# Designing a minibinder against a Nitrospirota acetyltransferase

The starting design is a 63-residue minibinder with two helices and a short C-terminal tail. Its target is ribosomal protein S18-alanine N-acetyltransferase from a Nitrospirota bacterium, possibly just one domain of it. All structures and outcomes here are computed, and none is a laboratory measurement.

Target sequence: MEFYSFKIEYMKEGDIKDALRIEQASFSMPWSREMFLCELTDHPFSYLYVAKDRNNKILGYICYWLVFDEMNILNLAVDEGHRKKGIGSDLIKFALMDGVNRGAGTVILEVRSSNKAAIRLYEKFGFKEVAVRKGYYDNPREDALLMALDDISAYRQDER

Starting design: LLEQLKVLFKEYNPIMDRANAARAAGDYDRFDRLYAEAQVVRAKIMPIFPVYREQFVREHGNA

Helix 1 lays L2, F9 and Y12 against a target surface formed by H43, P44, F45, V67 and F68. Helix 2 also meets target F68, through R42, I45 and M46, and then runs past target W65 with F49, Y52, R53 and F56. Farther along, it reaches target E110 and Y136. The tail residues N62 and A63 pair their backbone with the target strand around L74.

Each variant is made from, and compared with, the parent, meaning the best design up to that point.

## F49Y

Here's what F49Y does to this binder: it raises predicted affinity. Position 49, on helix 2, rests against target F45, W65 and V67, and tyrosine keeps that fit while adding a hydroxyl. Nearby, binder E54 gains a hydrogen bond to target Y136, and binder V57 comes into contact with the same ring. A small adjustment of the helix may help, but the local contacts do not explain the gain. F49Y is carried forward.

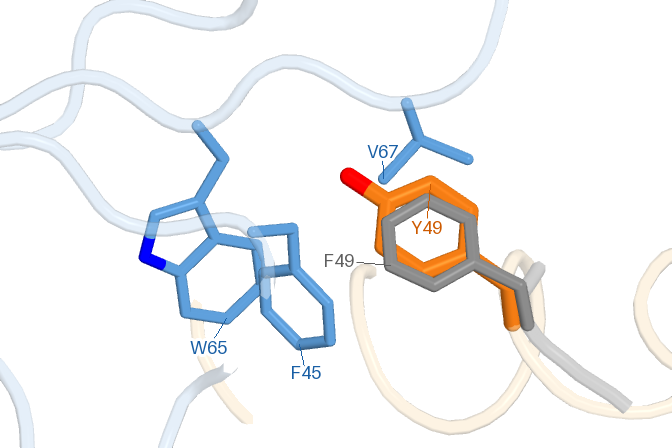
F49Y beside target F45, W65 and V67, with the old side chain in gray, the new one in orange and target residues in blue. Only one of the repeated predictions is pictured each time, with dashes for its possible hydrogen bonds; the text counts only contacts that most of the models share.

## L2A

With L2A, the modelled association with the target seems to hold. The leucine, at the start of helix 1, leans on target H43, which alanine only grazes. Binder K6 picks up target D42, while binder E54 lets go of target Y136. Neither the leucine nor the E54 contact appears essential. The parent stays.

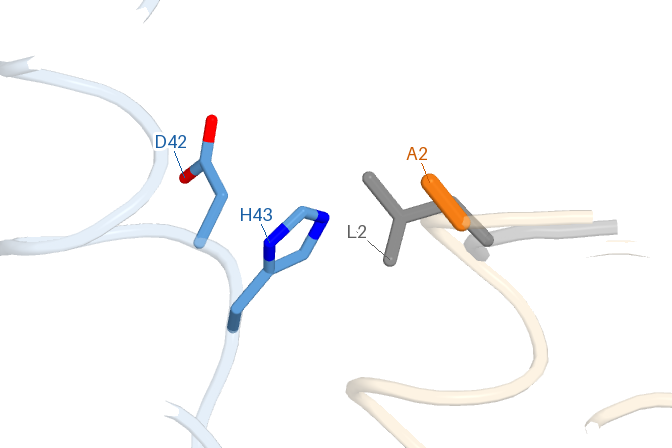
L2A with target D42 and H43.

## Y49V

Y49V greatly weakens predicted binding. Where tyrosine spans target F45, W65 and V67, valine reaches only V67. This short, branched side chain probably leaves the aromatic part of the patch uncovered, and it is also less suited to a helix. Y49 stays.

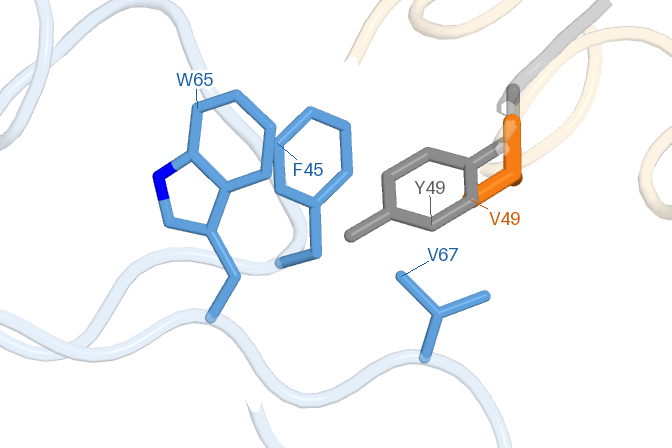
Y49V with target F45, W65 and V67.

## Y49M

The predicted outcome for Y49M, with the parent as the point of comparison, is a loss. Methionine is long enough to touch target F45, W65 and V67, just as tyrosine does, which may be why it costs less than valine. The remaining shortfall suggests that a flat, rigid ring suits this patch better than a flexible chain. The edit is discarded.

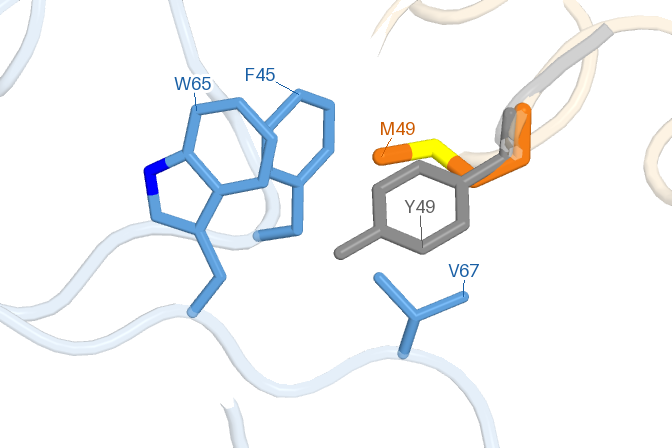
Y49M with target F45, W65 and V67.

## F56L

The F56L variant is one to drop, as it is predicted to bind worse. Late in helix 2, the parent's phenylalanine nestles among target W31, H43, W65 and L74. Leucine retains only W65, and binder E54 and V57 lose touch with target Y136. Leucine is also hydrophobic, so the likely problem is that it cannot fill this broad, largely aromatic pocket.

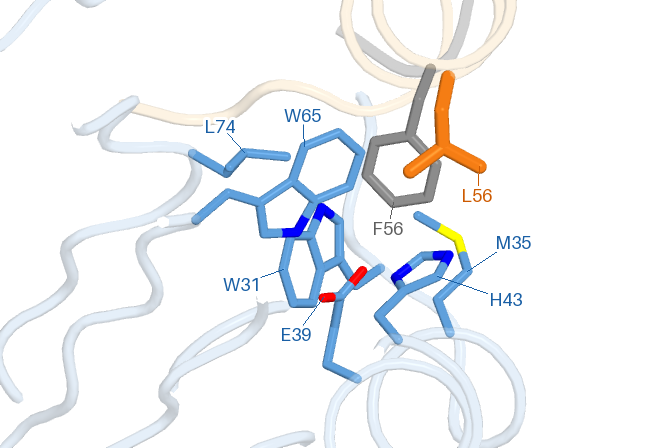
F56L among target W31, M35, E39, H43, W65 and L74.

## L5A and R42M

Together, L5A and R42M lower predicted affinity sharply. On helix 1, alanine gives up the leucine's contact with target F45. On helix 2, methionine keeps the arginine's contact with target F68 and adds V67, but binder Y12, I45 and M46 all come away from F68. New contacts, including a salt bridge from binder D32 to target R160, do not compensate. Disruption around F68 is a plausible cause, though the two edits cannot be judged separately. Neither is kept.

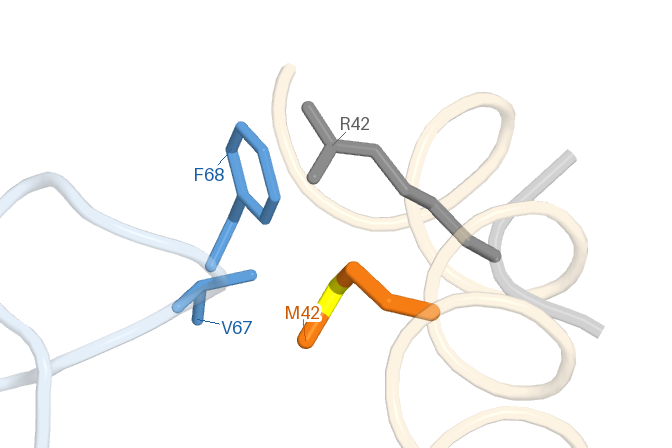
R42M with target V67 and F68.

## V57T

With V57T, the modelled association seems to improve. The valine, near the end of helix 2, lies against target E110 and Y136, a rather polar setting for a hydrocarbon side chain. Threonine has almost the same shape and makes a hydrogen bond to Y136, in place of the one from binder E54. E54 also no longer sits close to the like charge of target E110. Better polar matching and less repulsion may both contribute. V57T joins F49Y in the parent.

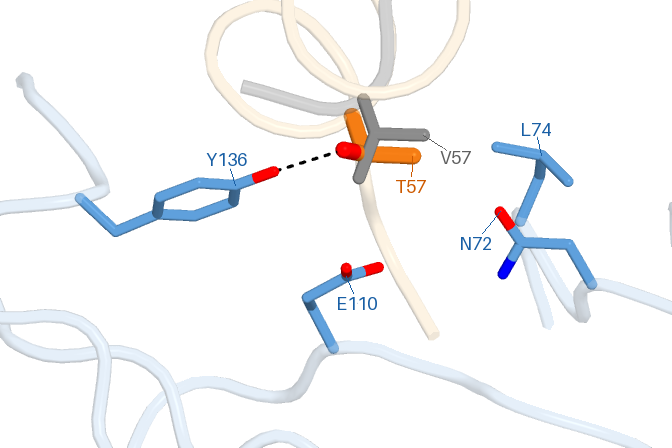
V57T with target N72, L74, E110 and Y136.

## N62H

N62H weakens predicted binding. In the tail, asparagine hydrogen-bonds to target E23 and the M29 backbone, while its own backbone pairs with target L74 and L76. Histidine keeps E23 and L74, bonds to N75 and touches W31, but loses M29 and L76. Binder F56 also loses target W31. The bulkier ring seems to fit the network less well, despite its new contacts. N62 stays.

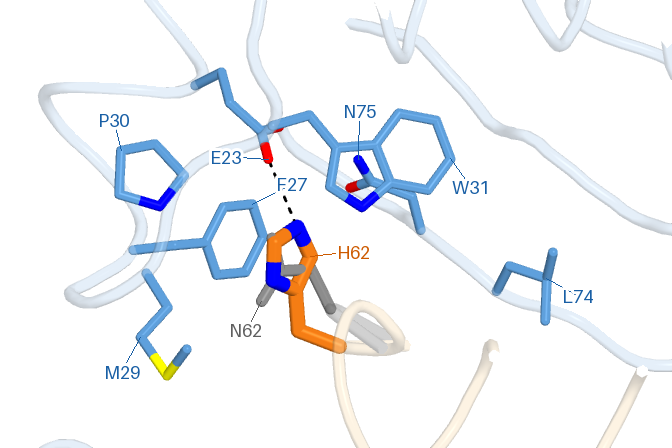
N62H among target E23, F27, M29, P30, W31, L74 and N75.

## N62S

Against the parent, the computed outcome for N62S is a large loss. Serine still touches target F27 but makes none of the asparagine's hydrogen bonds, even those from the backbone. Binder R53 also loses its bond to target N72. Serine is probably too short to hold the tail in place, whereas histidine preserves part of the anchoring. The edit is discarded.

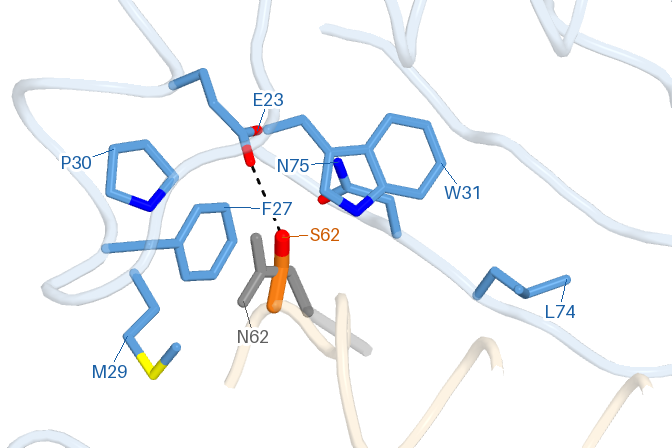
N62S among target E23, F27, M29, P30, W31, L74 and N75.

## L5M and Y52L

The variant with L5M and Y52L is a keeper, predicted to bind better. Methionine on helix 1 holds target F45 and extends to V67. Leucine on helix 2 keeps target W65 but gives up the tyrosine's contacts with F45 and H43, including the hydrogen bond to H43. Binder Y49 also leaves target F45 and W65.

Helix 1 gains, however: binder K6 meets target H43, F9 reaches target F68, and K10 forms a salt bridge with target D42. A smaller residue at 52 may let this helix settle closer, although this variant cannot divide the credit. Both edits are carried forward.

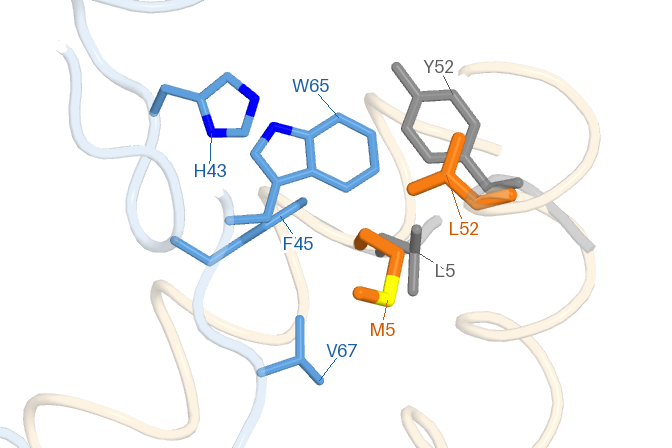
Y52L and L5M with target H43, F45, W65 and V67.

## L2F and L52Y

Here's what L2F and L52Y do to the binder: they lower predicted affinity. Phenylalanine turns a glancing contact at the tip of helix 1 into a fuller one with target C38, D42 and H43. Tyrosine regains its hydrogen bond to H43. Meanwhile, binder K6 shifts from target H43 and P44 to D42, and binder K10 loses its salt bridge. The added rings may crowd the area around H43, but their effects are not separated here. The parent stays.

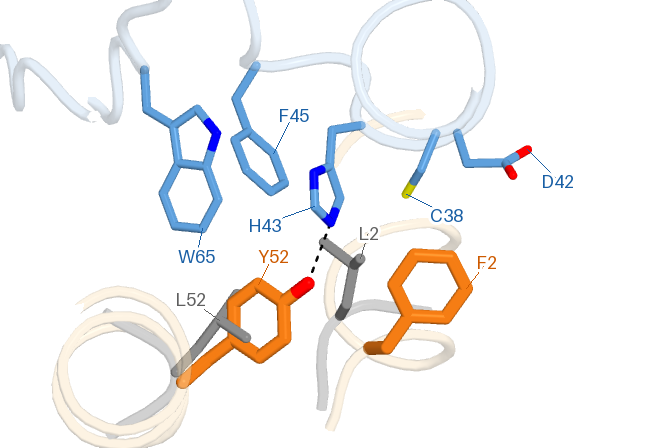
L2F and L52Y with target C38, D42, H43, F45 and W65.

## P50H and L52Y

With P50H and L52Y, the modelled association seems to hold. The proline in helix 2 has no lasting target contact, whereas histidine hydrogen-bonds to target E70. Tyrosine again bonds to target H43 and touches F45, while binder F9 withdraws from target P44 and F45. These gains and losses may cancel. Neither edit is kept.

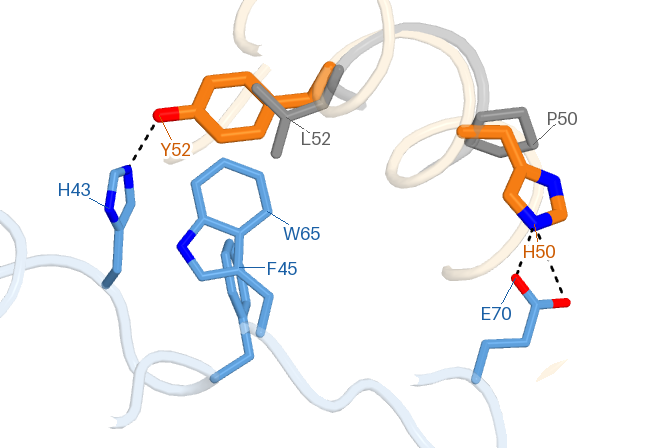
L52Y and P50H with target H43, F45, W65 and E70.

## L52Y

L52Y alone weakens predicted binding. Tyrosine adds target H43 and F45 to the leucine's contact with W65. Yet on helix 1, K6 loses target P44, F9 loses target F68, and K10 loses target D42.

This reversal shows that leucine contributes to the earlier gain, at least alongside M5. Helix 1 contacts shift whenever the tyrosine returns, suggesting that the ring makes its own contacts at that helix's expense. L52 stays.

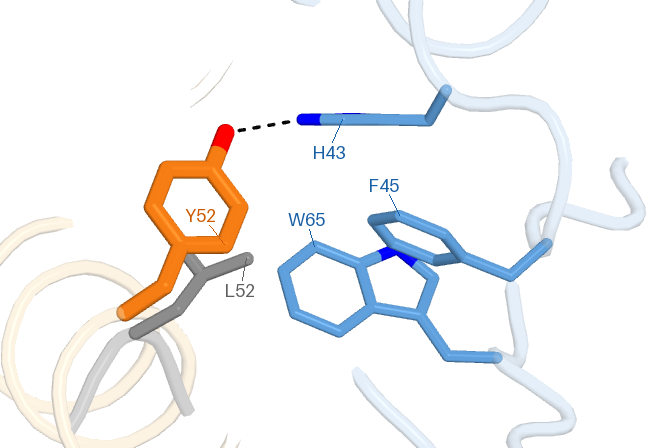
L52Y with target H43, F45 and W65.

## P50H

The predicted outcome for P50H alone is a wash. Histidine again supplies a hydrogen bond to target E70 that proline cannot make. Binder F9 loses target V67, and the salt bridge to target D42 passes from binder K10 to K6. The new hydrogen bond may be worth little in competition with water. The contacts do not explain why P50H appears to offset L52Y yet brings nothing by itself. The parent stays.

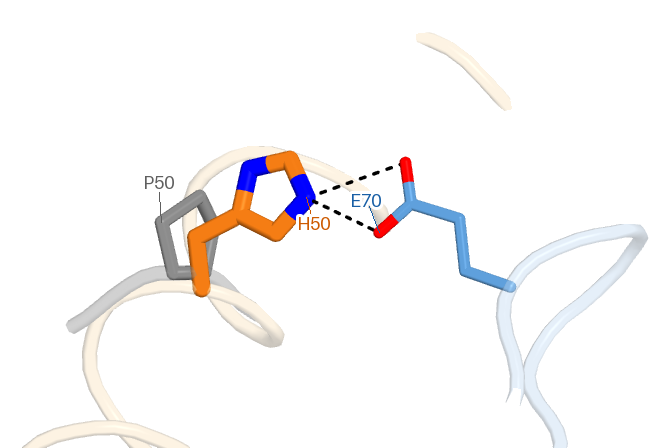
P50H with target E70.

## R42N

The R42N variant is dropped, with weaker binding expected. Both side chains touch target F68 from helix 2, but with asparagine, binder F9 no longer does. Arginine's long chain and flat, charged tip may cover an aromatic ring better than a short amide can. That remains an inference, since the contacts change little.

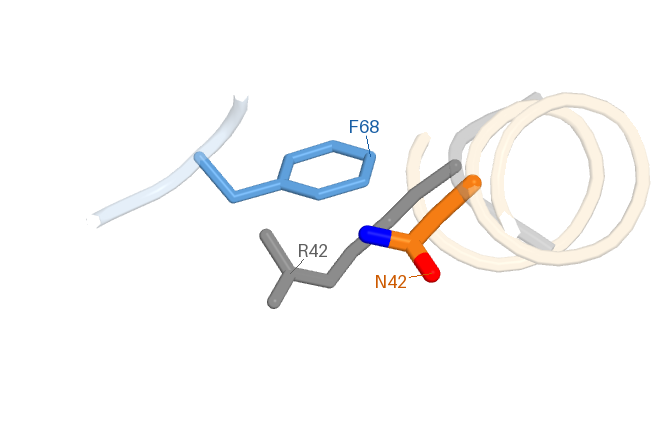
R42N with target F68.

## R53W and E59R

R53W and E59R together lower predicted affinity. On helix 2, R53 hydrogen-bonds to target N72 and forms a salt bridge with target E110, although it lies near the positive target R133. Tryptophan lies against N72, I108, E110 and L146 but makes neither polar bond. Binder Y49 also switches its hydrogen bond from target E70 to N72. Position 59 only brushes target M29 with either residue. Losing the arginine's bonds is the likelier cause, but an effect of E59R cannot be excluded. Neither edit is kept.

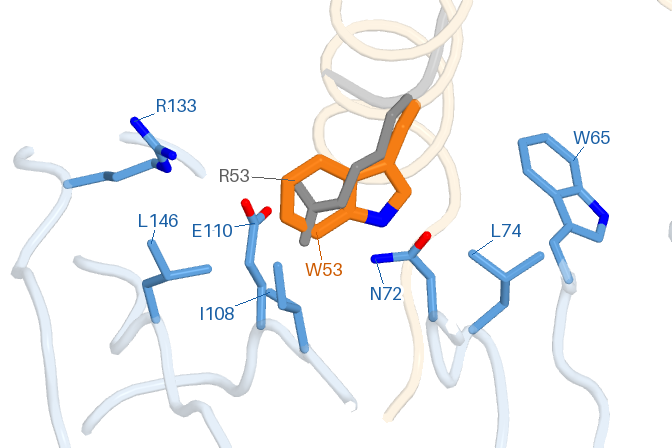
R53W among target W65, N72, L74, I108, E110, R133 and L146.

## Y12W

With Y12W, the modelled association seems to hold. Either ring lies against target F68 from helix 1. Binder F9 loses F68, and binder Y49 exchanges its hydrogen bond to target E70 for contact with W65. The position appears to tolerate a larger aromatic without benefiting from it. The parent stays.

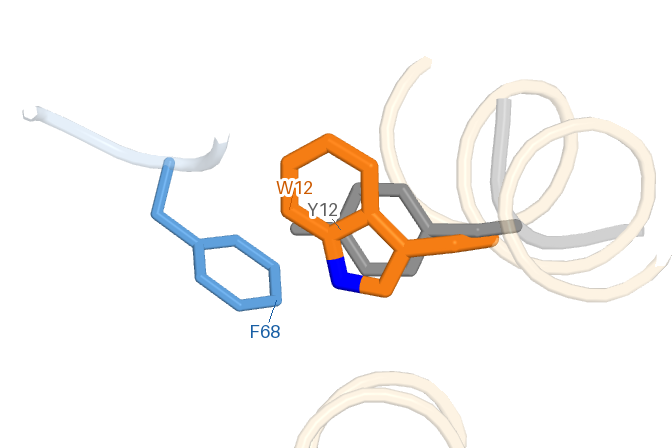
Y12W with target F68.

## The resulting design

The best design carries L5M, F49Y, Y52L and V57T. It is predicted to bind far better than the starting design, and its interface is modelled with confidence.

Final design: LLEQMKVLFKEYNPIMDRANAARAAGDYDRFDRLYAEAQVVRAKIMPIYPVLREQFTREHGNA

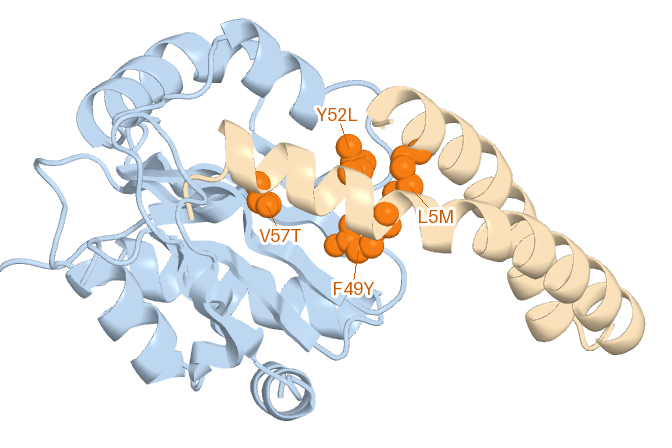
The final complex, with the target in pale blue, the binder in pale orange and the side chains that differ from the start as orange spheres.

## What this target wants from a binder

The predictions favor broad coverage of the target's hydrophobic surface. Binder M5 and F9 cover target F45 and V67, while binder F9, Y12, R42, I45 and M46 surround target F68. Position 49 does best with tyrosine, which ends up against target V67 and hydrogen-bonded to target E70. Position 56 prefers phenylalanine to leucine in the pocket by target W31, W65 and L74. Position 52 is the reverse case: alongside M5, leucine does better than tyrosine despite touching less.

At the polar end of the site, the predictions favor closely matched partners: threonine at 57 for target Y136, and asparagine at 62 to tie the tail to target E23, M29 and the L74 strand. Arginine at 53, paired with target N72 and E110, also looks worth keeping, though it is only replaced alongside another edit.

The edits to avoid are those that remove the ring at 49 or 56, shorten R42 to asparagine, combine L5A with R42M, or swap N62 for something bulkier or smaller. L2A, Y12W and P50H are tolerated but bring no predicted gain. An added contact seems to help only when the rest of the interface stays well seated.